# Side-chain substitutions in an antibody Fv against a DUF2171 domain-containing protein

A surface crowded with charges of both signs is a difficult one to bind. Each polar group buried must be compensated for the water it loses, and a side chain that attracts one neighbor may repel the next. The site considered here, on a DUF2171 domain-containing protein from Alphaproteobacteria, poses this problem across several loops and the adjoining strands and helix. All structures and binding outcomes below are computed rather than measured.

Target sequence: MTADIFAIREHMEVIGKDGRHVGEVDHVLDRDIKLTRRDSEAIDGKHHLIPLDWVERVAPNERKVFLSCTQAEAEQRWRPVQ

Starting Fv: VH: QVQLVQSGAEVKKPGSSVKVSCKASGGTFSTFVFSWVRQAPGQGLEWMGWINLLRGETNYAQKFQGRVIITADESSNTAYMELNSLKSEDTAVYYCAKIEKISRPGGGGGGSEINDIWGQGTMVTVSS VL: DIVLTQTPLSLPVSLGDQASISCRSSQSDDDDDEEPVAHWYLQKPGQSPKLLIYKTSNRASGVPDRFSGSGSGTDFTLKISRVEAEDLGVYFCSQINHSGTYTFGAGTKLELK

Structure prediction before any mutation:
Amino acid sequence: MTADIFAIREHMEVIGKDGRHVGEVDHVLDRDIKLTRRDSEAIDGKHHLIPLDWVERVAPNERKVFLSCTQAEAEQRWRPVQ
Amino acid sequence: QVQLVQSGAEVKKPGSSVKVSCKASGGTFSTFVFSWVRQAPGQGLEWMGWINLLRGETNYAQKFQGRVIITADESSNTAYMELNSLKSEDTAVYYCAKIEKISRPGGGGGGSEINDIWGQGTMVTVSS
Amino acid sequence: DIVLTQTPLSLPVSLGDQASISCRSSQSDDDDDEEPVAHWYLQKPGQSPKLLIYKTSNRASGVPDRFSGSGSGTDFTLKISRVEAEDLGVYFCSQINHSGTYTFGAGTKLELK
């Protein structure tokens, strides 16, 4: 693991490797980032989980978390919170 | 540019069932979330349920739980809504709709941009 | 279990008037980290509904800037600064709850006096 996952904080923006918006951090869980409902409110209304294994880089000064996958790949593979 | 085309109007007897189809063109069907919404004549909109094709998950409004079945056939790019045990109160226009999230660059603030696509509606008349 | 109450149910206007439509939600979501939002749809005569405003204040693509949305807590407002003929129809607010259930308000019919 090359990313400093302990620097991930609430309200940081999650960005795909393609530079596209994925979501916003709600809470960091044991193995996942739980995203806010902000980006799903008009769709399924659920929080989604991003595995910490997908995190490539954390930029705390920019308040950003960068993934190793694209926005589209993340949305195809992420899991909803039931 | 997704387009949704629904099956034609139907006249049904009380106690029977109806299955309305919604054929999608464009986009990647297996990733779609379809909602079904109905509107009785002169009345408002009533959400019935959705299907999330990517997850294979359905969610139904409590009012319709046990009477509605929402399915999809990926080989024909078609979603379906079946409503059983029809009553005269089920007379309505039935719509399928897809909510579309539009990708945007990071750093802009705010959440994702949203757009919607609606079918033309299917009139179902339940009369004795 | 959300109930959305729209007022007024009928709003007669003259072209060029300012119009204001209210939507009140019966309860907020249980998630303390997120403010409630509402969405607005317009259904013109003989047409399918169409998204107008999403997440309280964001205009959907192609929606003119004479439409604006706002909200605080459980109270949401849609305003039209100068009503045009193509704005006539029924306006619905909506919310989606934590369980993924959609709710619509009863609608507000914007019509000529």
């Amino acid at each position: 693991m090359t990313a400093d996952i302990f620097a991930i904080r609430e309200h940081m923006e999650v960005i795909g490797k393609d530079g596209r918006h994925v979501g916003e951090v709600d809470h960091v869980l044991d193995r996942d980032i739980k995203l806010t409902r902000r980006d799903s409110e008009a769709i399924d209304g659920k929080h989604h989980l991003i595995p910490l294994d997908w995190v490539e880089r954390v930029a705390p000064n920019e308040r950003k978390v960068f993934l190793s996958c694209t926005q589209a790949e993340a949305e195809q593979r992420w899991r909803p919170v039931q | 540019q997704v387009q949704l085309v629904q099956s034609g109007a139907e006249v049904k007897k009380p106690g029977s069932s109806v299955k309305v189809s919604c054929k999608a063109s464009g986009g990647t069907f297996s990733t779609f979330v379809f909602s079904w919404v109905r509107q009785a004549p002169g009345q408002g909109l009533e959400w019935m349920g959705w299907i999330n094709l990517l997850r294979g998950e359905t969610n139904y409004a409590q009012k319709f739980q046990g009477r509605v079945i929402i399915t999809a056939d990926e080989s024909s790019n078609t979603a379906y809504m079946e409503l059983n045990s029809l009553k005269s109160e089920d007379t309505a226009v039935y719509y399928c709709a897809k909510i579309e999230k539009i990708s945007r660059p990071g750093g802009g603030g705010g959440g994702s941009e949203i757009n919607d696509i609606w079918g033309q509606g299917t009139m179902v008349t339940v009369s004795s | 279990d959300i109930v959305l109450t729209q007022t007024p149910l009928s709003l007669p206007v003259s072209l060029g008037d300012q119009a204001s439509i209210s939507c009140r939600s019966s309860q907020s979501d249980d998630d303390d980290d997120e403010e409630p939002v509402a969405h607005w749809y317009l259904q013109k005569p003989g047409q399918s509904p169409k998204l107008l405003i999403y997440k309280t204040s964001n205009r959907a693509s192609g929606v003119p800037d004479r439409f604006s949305g706002s909200g605080s807590g459980t109270d949401f407002t849609l305003k039209i600064s100068r009503v045009e003929a193509e704005d006539l129809g029924v306006y619905f607010c909506s919310q989606i709850n934590h369980s993924g259930t959609y709710t619509f308000g009863a609608g507000t019919k914007l019509e000529l006096k």

Residues are numbered sequentially along each chain, without an antibody numbering scheme. Binder residues are labeled heavy or light, and each round is built on and compared with the running best.

## Round 1: heavy S112E and light S99R

Carrying heavy S112E and light S99R, the binder is predicted to bind better than the starting design. In CDR-H3, the serine donates or accepts hydrogen bonds at target D39 through both side chain and backbone. The glutamate keeps the backbone bond and lies against target H21 and D39, although it brings two negative charges together. Light R99, in CDR-L3, only grazes target D44 and K46, much as the serine grazes K46. Elsewhere, light H39 and Y102 gain hydrogen bonds to target E41. Neither substitution can be credited alone, and both are carried forward.

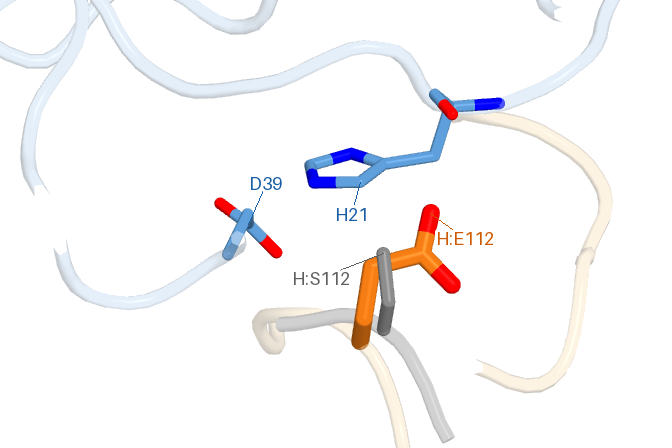
Heavy S112E near target H21 and D39, with the old side chain in gray, the new one in orange and target residues in blue. Each close-up shows one of several predicted models, with close polar atoms joined by dashes; a bond that most other predictions lack is treated as absent in the text.

## Round 2: heavy F29Y and T31F

Per the model, heavy F29Y with T31F probably impairs recognition of the target severely. Neither original CDR-H1 residue touches the target consistently, and the variant cannot be placed reliably, so contacts offer no explanation. The pair is discarded.

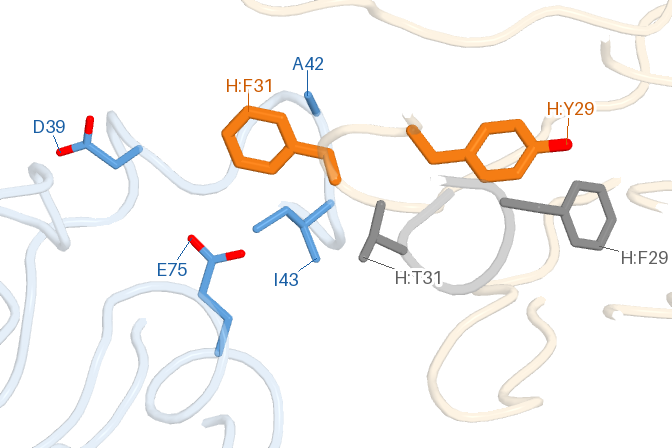
Heavy T31F and F29Y, with the variant laid onto the earlier design's pose, near target D39, A42, I43 and E75.

## Round 3: heavy I102R and D116W

For heavy I102R with D116W, the prediction is, in brief, much worse. Both CDR-H3 positions lack persistent target contacts beforehand, and no dependable complex emerges afterward. Adding a charge at one and replacing a charge with bulk at the other may disturb the loop itself. Neither is kept.

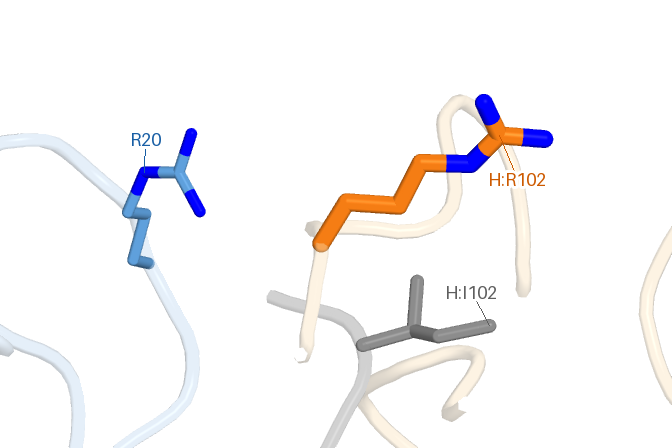
Heavy I102R near target R20.

## Round 4: heavy T31F and L53P

Applied to the running best, heavy T31F with L53P is expected to favor binding. Where the threonine makes no lasting contact, the phenylalanine rests against target S40, I43, D44, H48, E75 and W78. Its ring plausibly fills a hollow between loop and helix, burying the nonpolar faces of these residues. Heavy V33 and I99 also come to rest on target I43.

Heavy position 53, in CDR-H2, stays clear of the target as either residue. Since T31F also appears in round 2, its surroundings seem to matter, and the proline may contribute indirectly. Both substitutions join the running best.

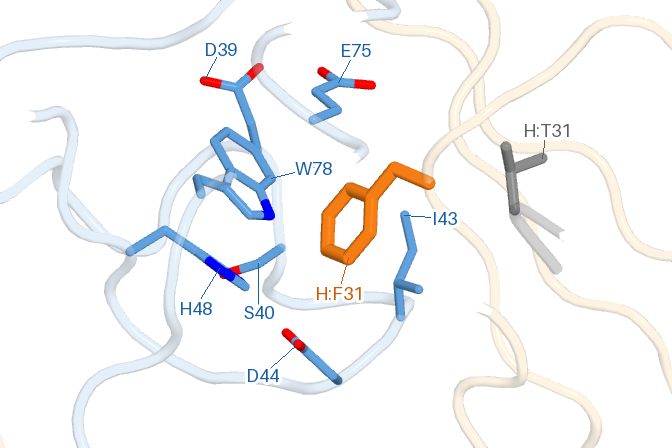
Heavy T31F, with the old binder laid onto the new pose, among target D39, S40, I43, D44, H48, E75 and W78.

## Round 5: heavy P105R and E112S

Heavy P105R with E112S registers a large fall in predicted affinity. The CDR-H3 proline brushes target G19, R20 and H21, while the glutamate lies against target D39. The variant has no trustworthy modelled position. An arginine would forfeit proline's backbone restraint and put a positive charge near target R20, but the accompanying reversion prevents assigning the loss. Both are dropped.

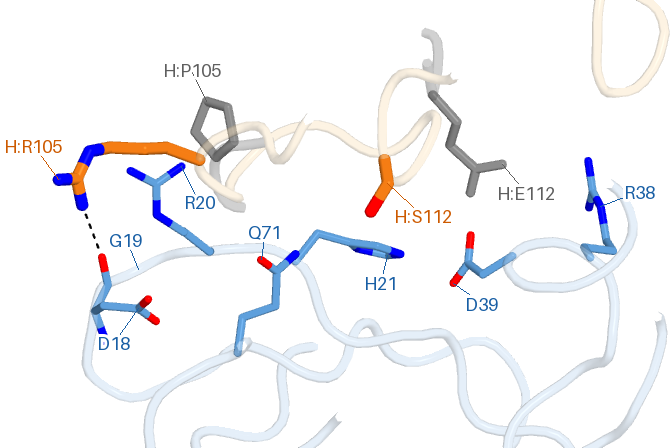
Heavy P105R and E112S near target D18, G19, R20, H21, R38, D39 and Q71.

## Round 6: heavy D116W

Carrying heavy D116W alone, the binder is predicted to bind far worse than the running best. The aspartate has no regular target partner, and the tryptophan only skims target E41. The binder nevertheless shifts: heavy F32 moves onto target A42 and I43, while heavy F31 loses target S40, D44 and H48. The aspartate, which is retained, probably supports the base of CDR-H3, and its replacement may also account for round 3.

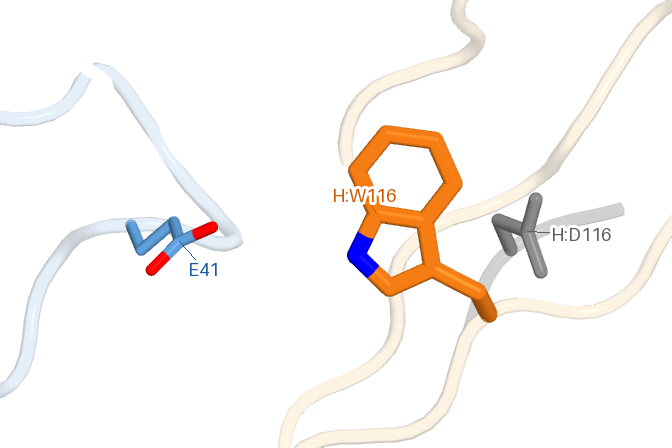
Heavy D116W near target E41.

## Round 7: heavy F29Y

Per the model, heavy F29Y probably enhances recognition of the target. The phenylalanine lightly touches target Q71 and E75, whereas the tyrosine makes no sustained contact, so the benefit appears indirect. Heavy R55 gains packing on target W78, heavy K101 a hydrogen bond to the backbone of target H21, and heavy R104 a salt bridge with target D39.

The substitution is carried forward. The running best now contains both substitutions from round 2 and differs from that variant only by heavy L53P, which suggests that the proline helps accommodate them.

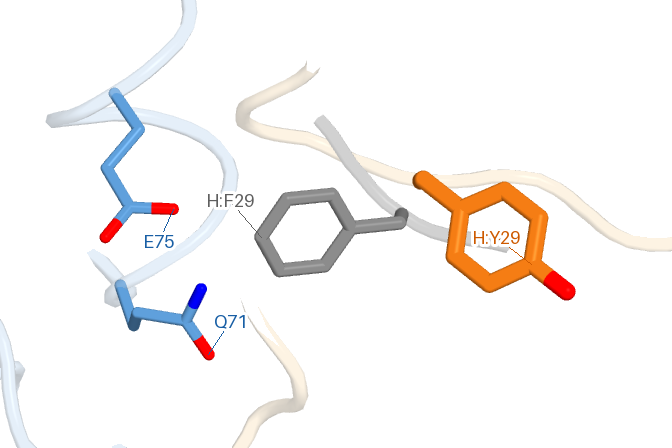
Heavy F29Y near target Q71 and E75.

## Round 8: heavy F31A and G106S

In a word, the prediction for heavy F31A with G106S is worse. The alanine gives up all of the ring's packing and makes only a backbone hydrogen bond to target E75. In CDR-H3, the serine preserves the glycine's backbone bond with target G19, adds hydrogen bonds to target E13 and K64, and meets target I15. These additions apparently fail to offset the emptied hollow, although the serine's own effect is unresolved. Neither is adopted.

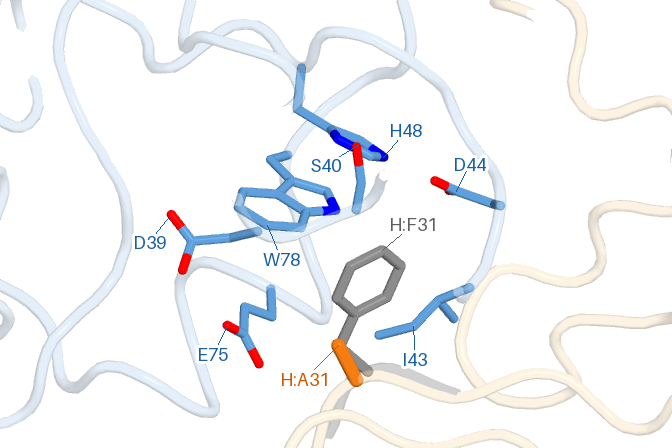
Heavy F31A among target D39, S40, I43, D44, H48, E75 and W78.

## Round 9: light E34D and H39Q

Applied to the running best, light E34D with H39Q strongly disfavors binding in the model. Despite the nearby negative charges of target D26 and E41, light E34 in CDR-L1 lies along target T36, R37 and H47 and hydrogen-bonds to the R37 backbone. Light H39 bonds to the backbone of target E41 and touches A42. The variant yields no credible complex, perhaps because these bonds depend on the glutamate's reach or the histidine's shape. Both originals remain.

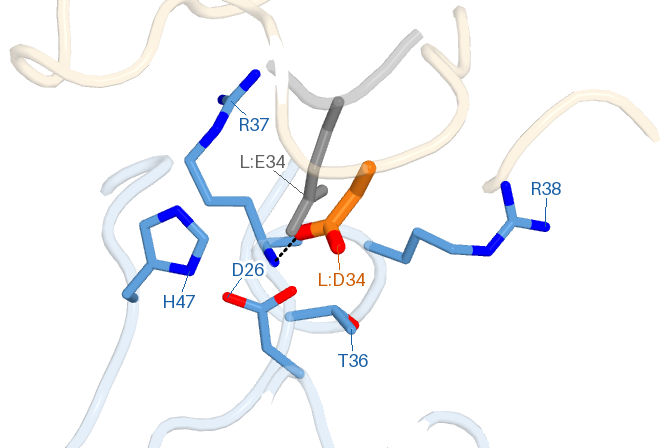
Light E34D near target D26, T36, R37, R38 and H47.

## Round 10: heavy R55Y and light H98Y

Heavy R55Y with light H98Y brings a steep drop in computed affinity. In CDR-H2, tyrosine preserves the arginine's packing and hydrogen bond at target W78 and reaches P80, but loses contact with target Q76 and the salt bridge to D44. Light position 98 rests on target R37 with either ring. Lost charge pairing is a plausible cause, though untested alone, and heavy S30 also loses target A72 and E75. The pair is set aside.

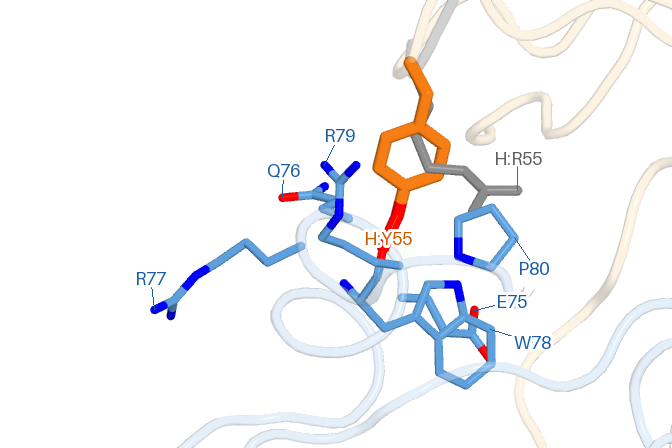
Heavy R55Y, with the old binder laid onto the new pose, near target E75, Q76, R77, W78, R79 and P80.

## Round 11: heavy I99Y and light I96M

Carrying heavy I99Y and light I96M, the binder is expected to bind far worse. Heavy I99 contacts target I43, while light I96 sits against target A42 and G45 and makes a backbone hydrogen bond to R37. No reliable arrangement is found for the variant. A bulkier or longer side chain may crowd this closely held target loop, and both isoleucines stay.

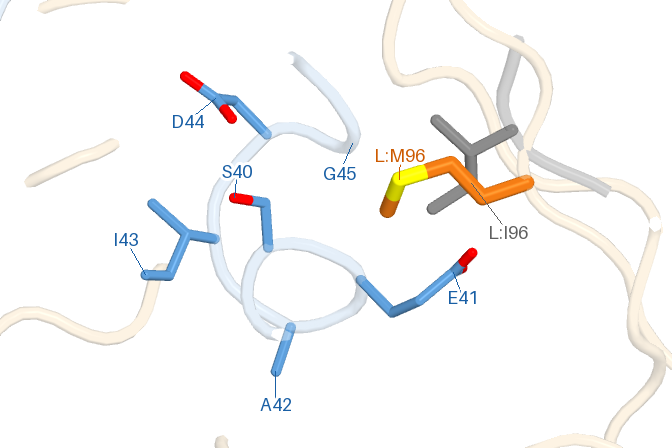
Light I96M near target S40, E41, A42, I43, D44 and G45.

## Round 12: heavy F31L and light D32L

Per the model, heavy F31L with light D32L probably impairs recognition. Heavy L31 still packs against target S40, I43, D44 and W78, but misses H48 and trades packing on E75 for a backbone hydrogen bond. In CDR-L1, light L32 loses the aspartate's salt bridge to target R37 and hydrogen bond to H47. Either the less complete filling or the missing charge could be responsible, and neither substitution is kept.

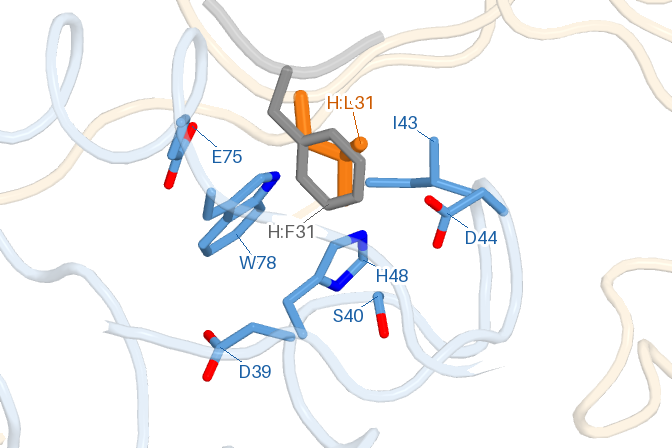
Heavy F31L among target D39, S40, I43, D44, H48, E75 and W78.

## Round 13: heavy P105R and light I96V

The prediction for heavy P105R with light I96V can be summed up as much worse. Beforehand, the proline lies against target R20 and the isoleucine against target A42 and G45; afterward, the binder's placement is uncertain. Heavy P105R is shared with round 5, which makes it suspect. Light I96 may also need its particular shape, but neither of its replacements is tested alone. The running best is unchanged.

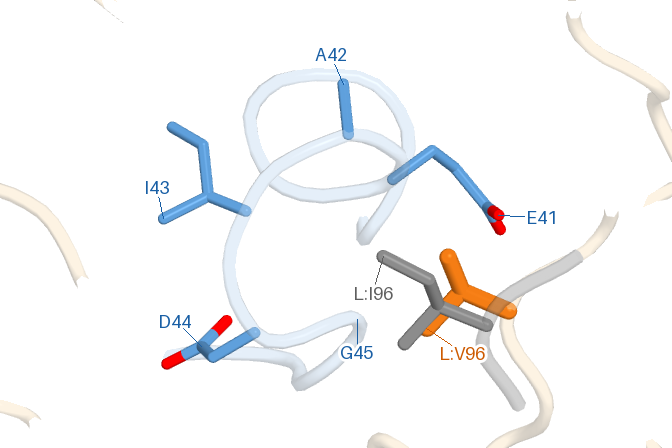
Light I96V near target E41, A42, I43, D44 and G45.

## Round 14: heavy F31T

Applied to the running best, heavy F31T is predicted to disfavor binding strongly. The threonine offers a hydrogen bond to target E75 in place of all the ring's packing. Heavy S30 also loses target A72 and E75, and heavy R55 no longer packs on target W78. This reversion isolates the value of phenylalanine in the present background, and agrees with the alanine and leucine variants in suggesting that the hollow needs filling. The phenylalanine stays.

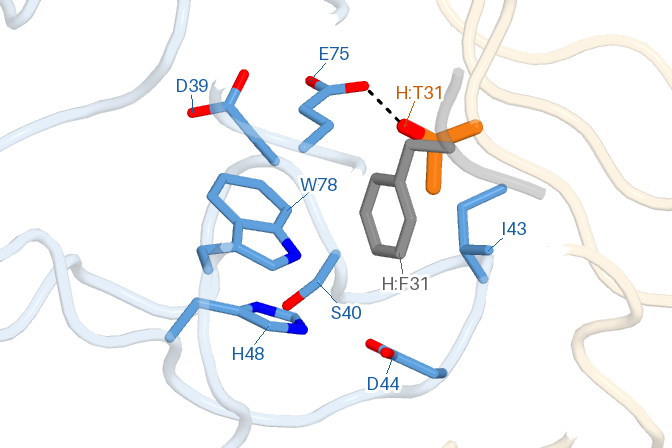
Heavy F31T among target D39, S40, I43, D44, H48, E75 and W78.

## Round 15: heavy K101V and light D32V

Heavy K101V with light D32V lowers the predicted affinity. In CDR-H3, the lysine forms a salt bridge with target E75 and hydrogen bonds to the backbone of target H21 and V22; the valine merely touches target I43. Light V32 only brushes target R37, losing the aspartate's salt bridge and its bond to target H47. Nonpolar contact seems a poor exchange for these interactions, though the two costs cannot be separated. Both are discarded.

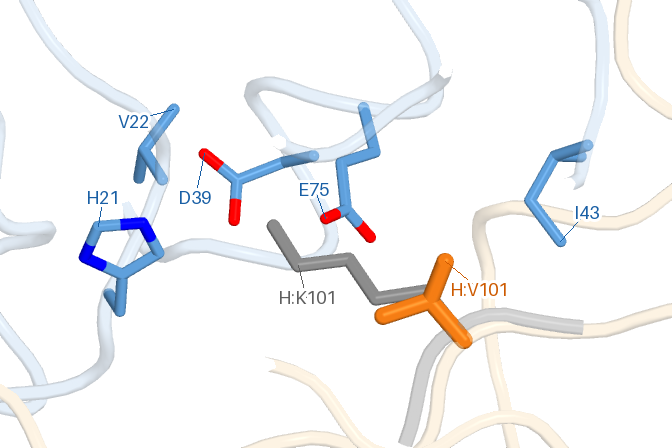
Heavy K101V near target H21, V22, D39, I43 and E75.

## The final design and the requirements of the site

The best design overall is that of round 7, with heavy F29Y, T31F, L53P and S112E and light S99R. It is predicted to bind far better than the starting Fv, and its interface is modelled with confidence.

Final Fv: VH: QVQLVQSGAEVKKPGSSVKVSCKASGGTYSFFVFSWVRQAPGQGLEWMGWINPLRGETNYAQKFQGRVIITADESSNTAYMELNSLKSEDTAVYYCAKIEKISRPGGGGGGEEINDIWGQGTMVTVSS VL: DIVLTQTPLSLPVSLGDQASISCRSSQSDDDDDEEPVAHWYLQKPGQSPKLLIYKTSNRASGVPDRFSGSGSGTDFTLKISRVEAEDLGVYFCSQINHRGTYTFGAGTKLELK

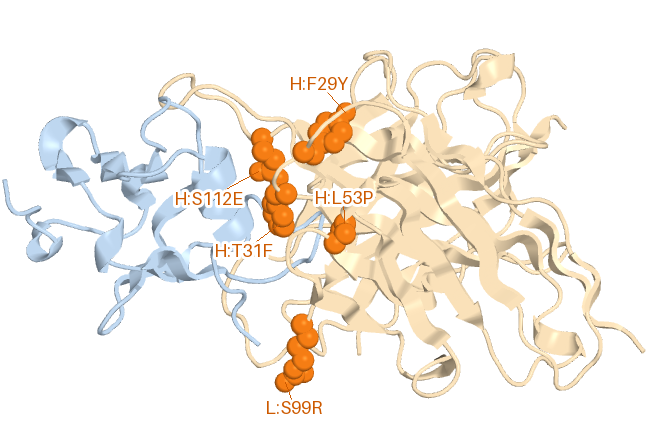
The final complex, with the target in pale blue, the binder in pale orange and side chains that differ from the start as orange spheres.

The predictions most clearly favor a large aromatic side chain, phenylalanine among those tried, at heavy 31, between target I43, H48, E75 and W78. Around it, the favored design holds target A42 and I43 with compact nonpolar residues at heavy V33, I99 and I114 and light I96. Heavy 103–107 follows target G19–H21, largely through backbone hydrogen bonds, with proline at heavy 105.

The charged rim appears to call for complementary partners: heavy R55 for target D44, heavy E57 for target K46, heavy K101 for target E75, heavy R104 for target D39 and light D32 for target R37. Light E34 and H39 add hydrogen bonds to the target backbone. Where these positions are varied, they change in pairs, so their individual importance remains an inference.

Away from direct contact, the predictions favor tyrosine at heavy 29, in a background with heavy P53, and aspartate at heavy 116. They argue against shrinking heavy 31 or placing tryptophan at heavy 116 and, less conclusively, against arginine at heavy 105, resizing the isoleucines at heavy 99 and light 96, or exchanging salt bridges for uncharged contacts.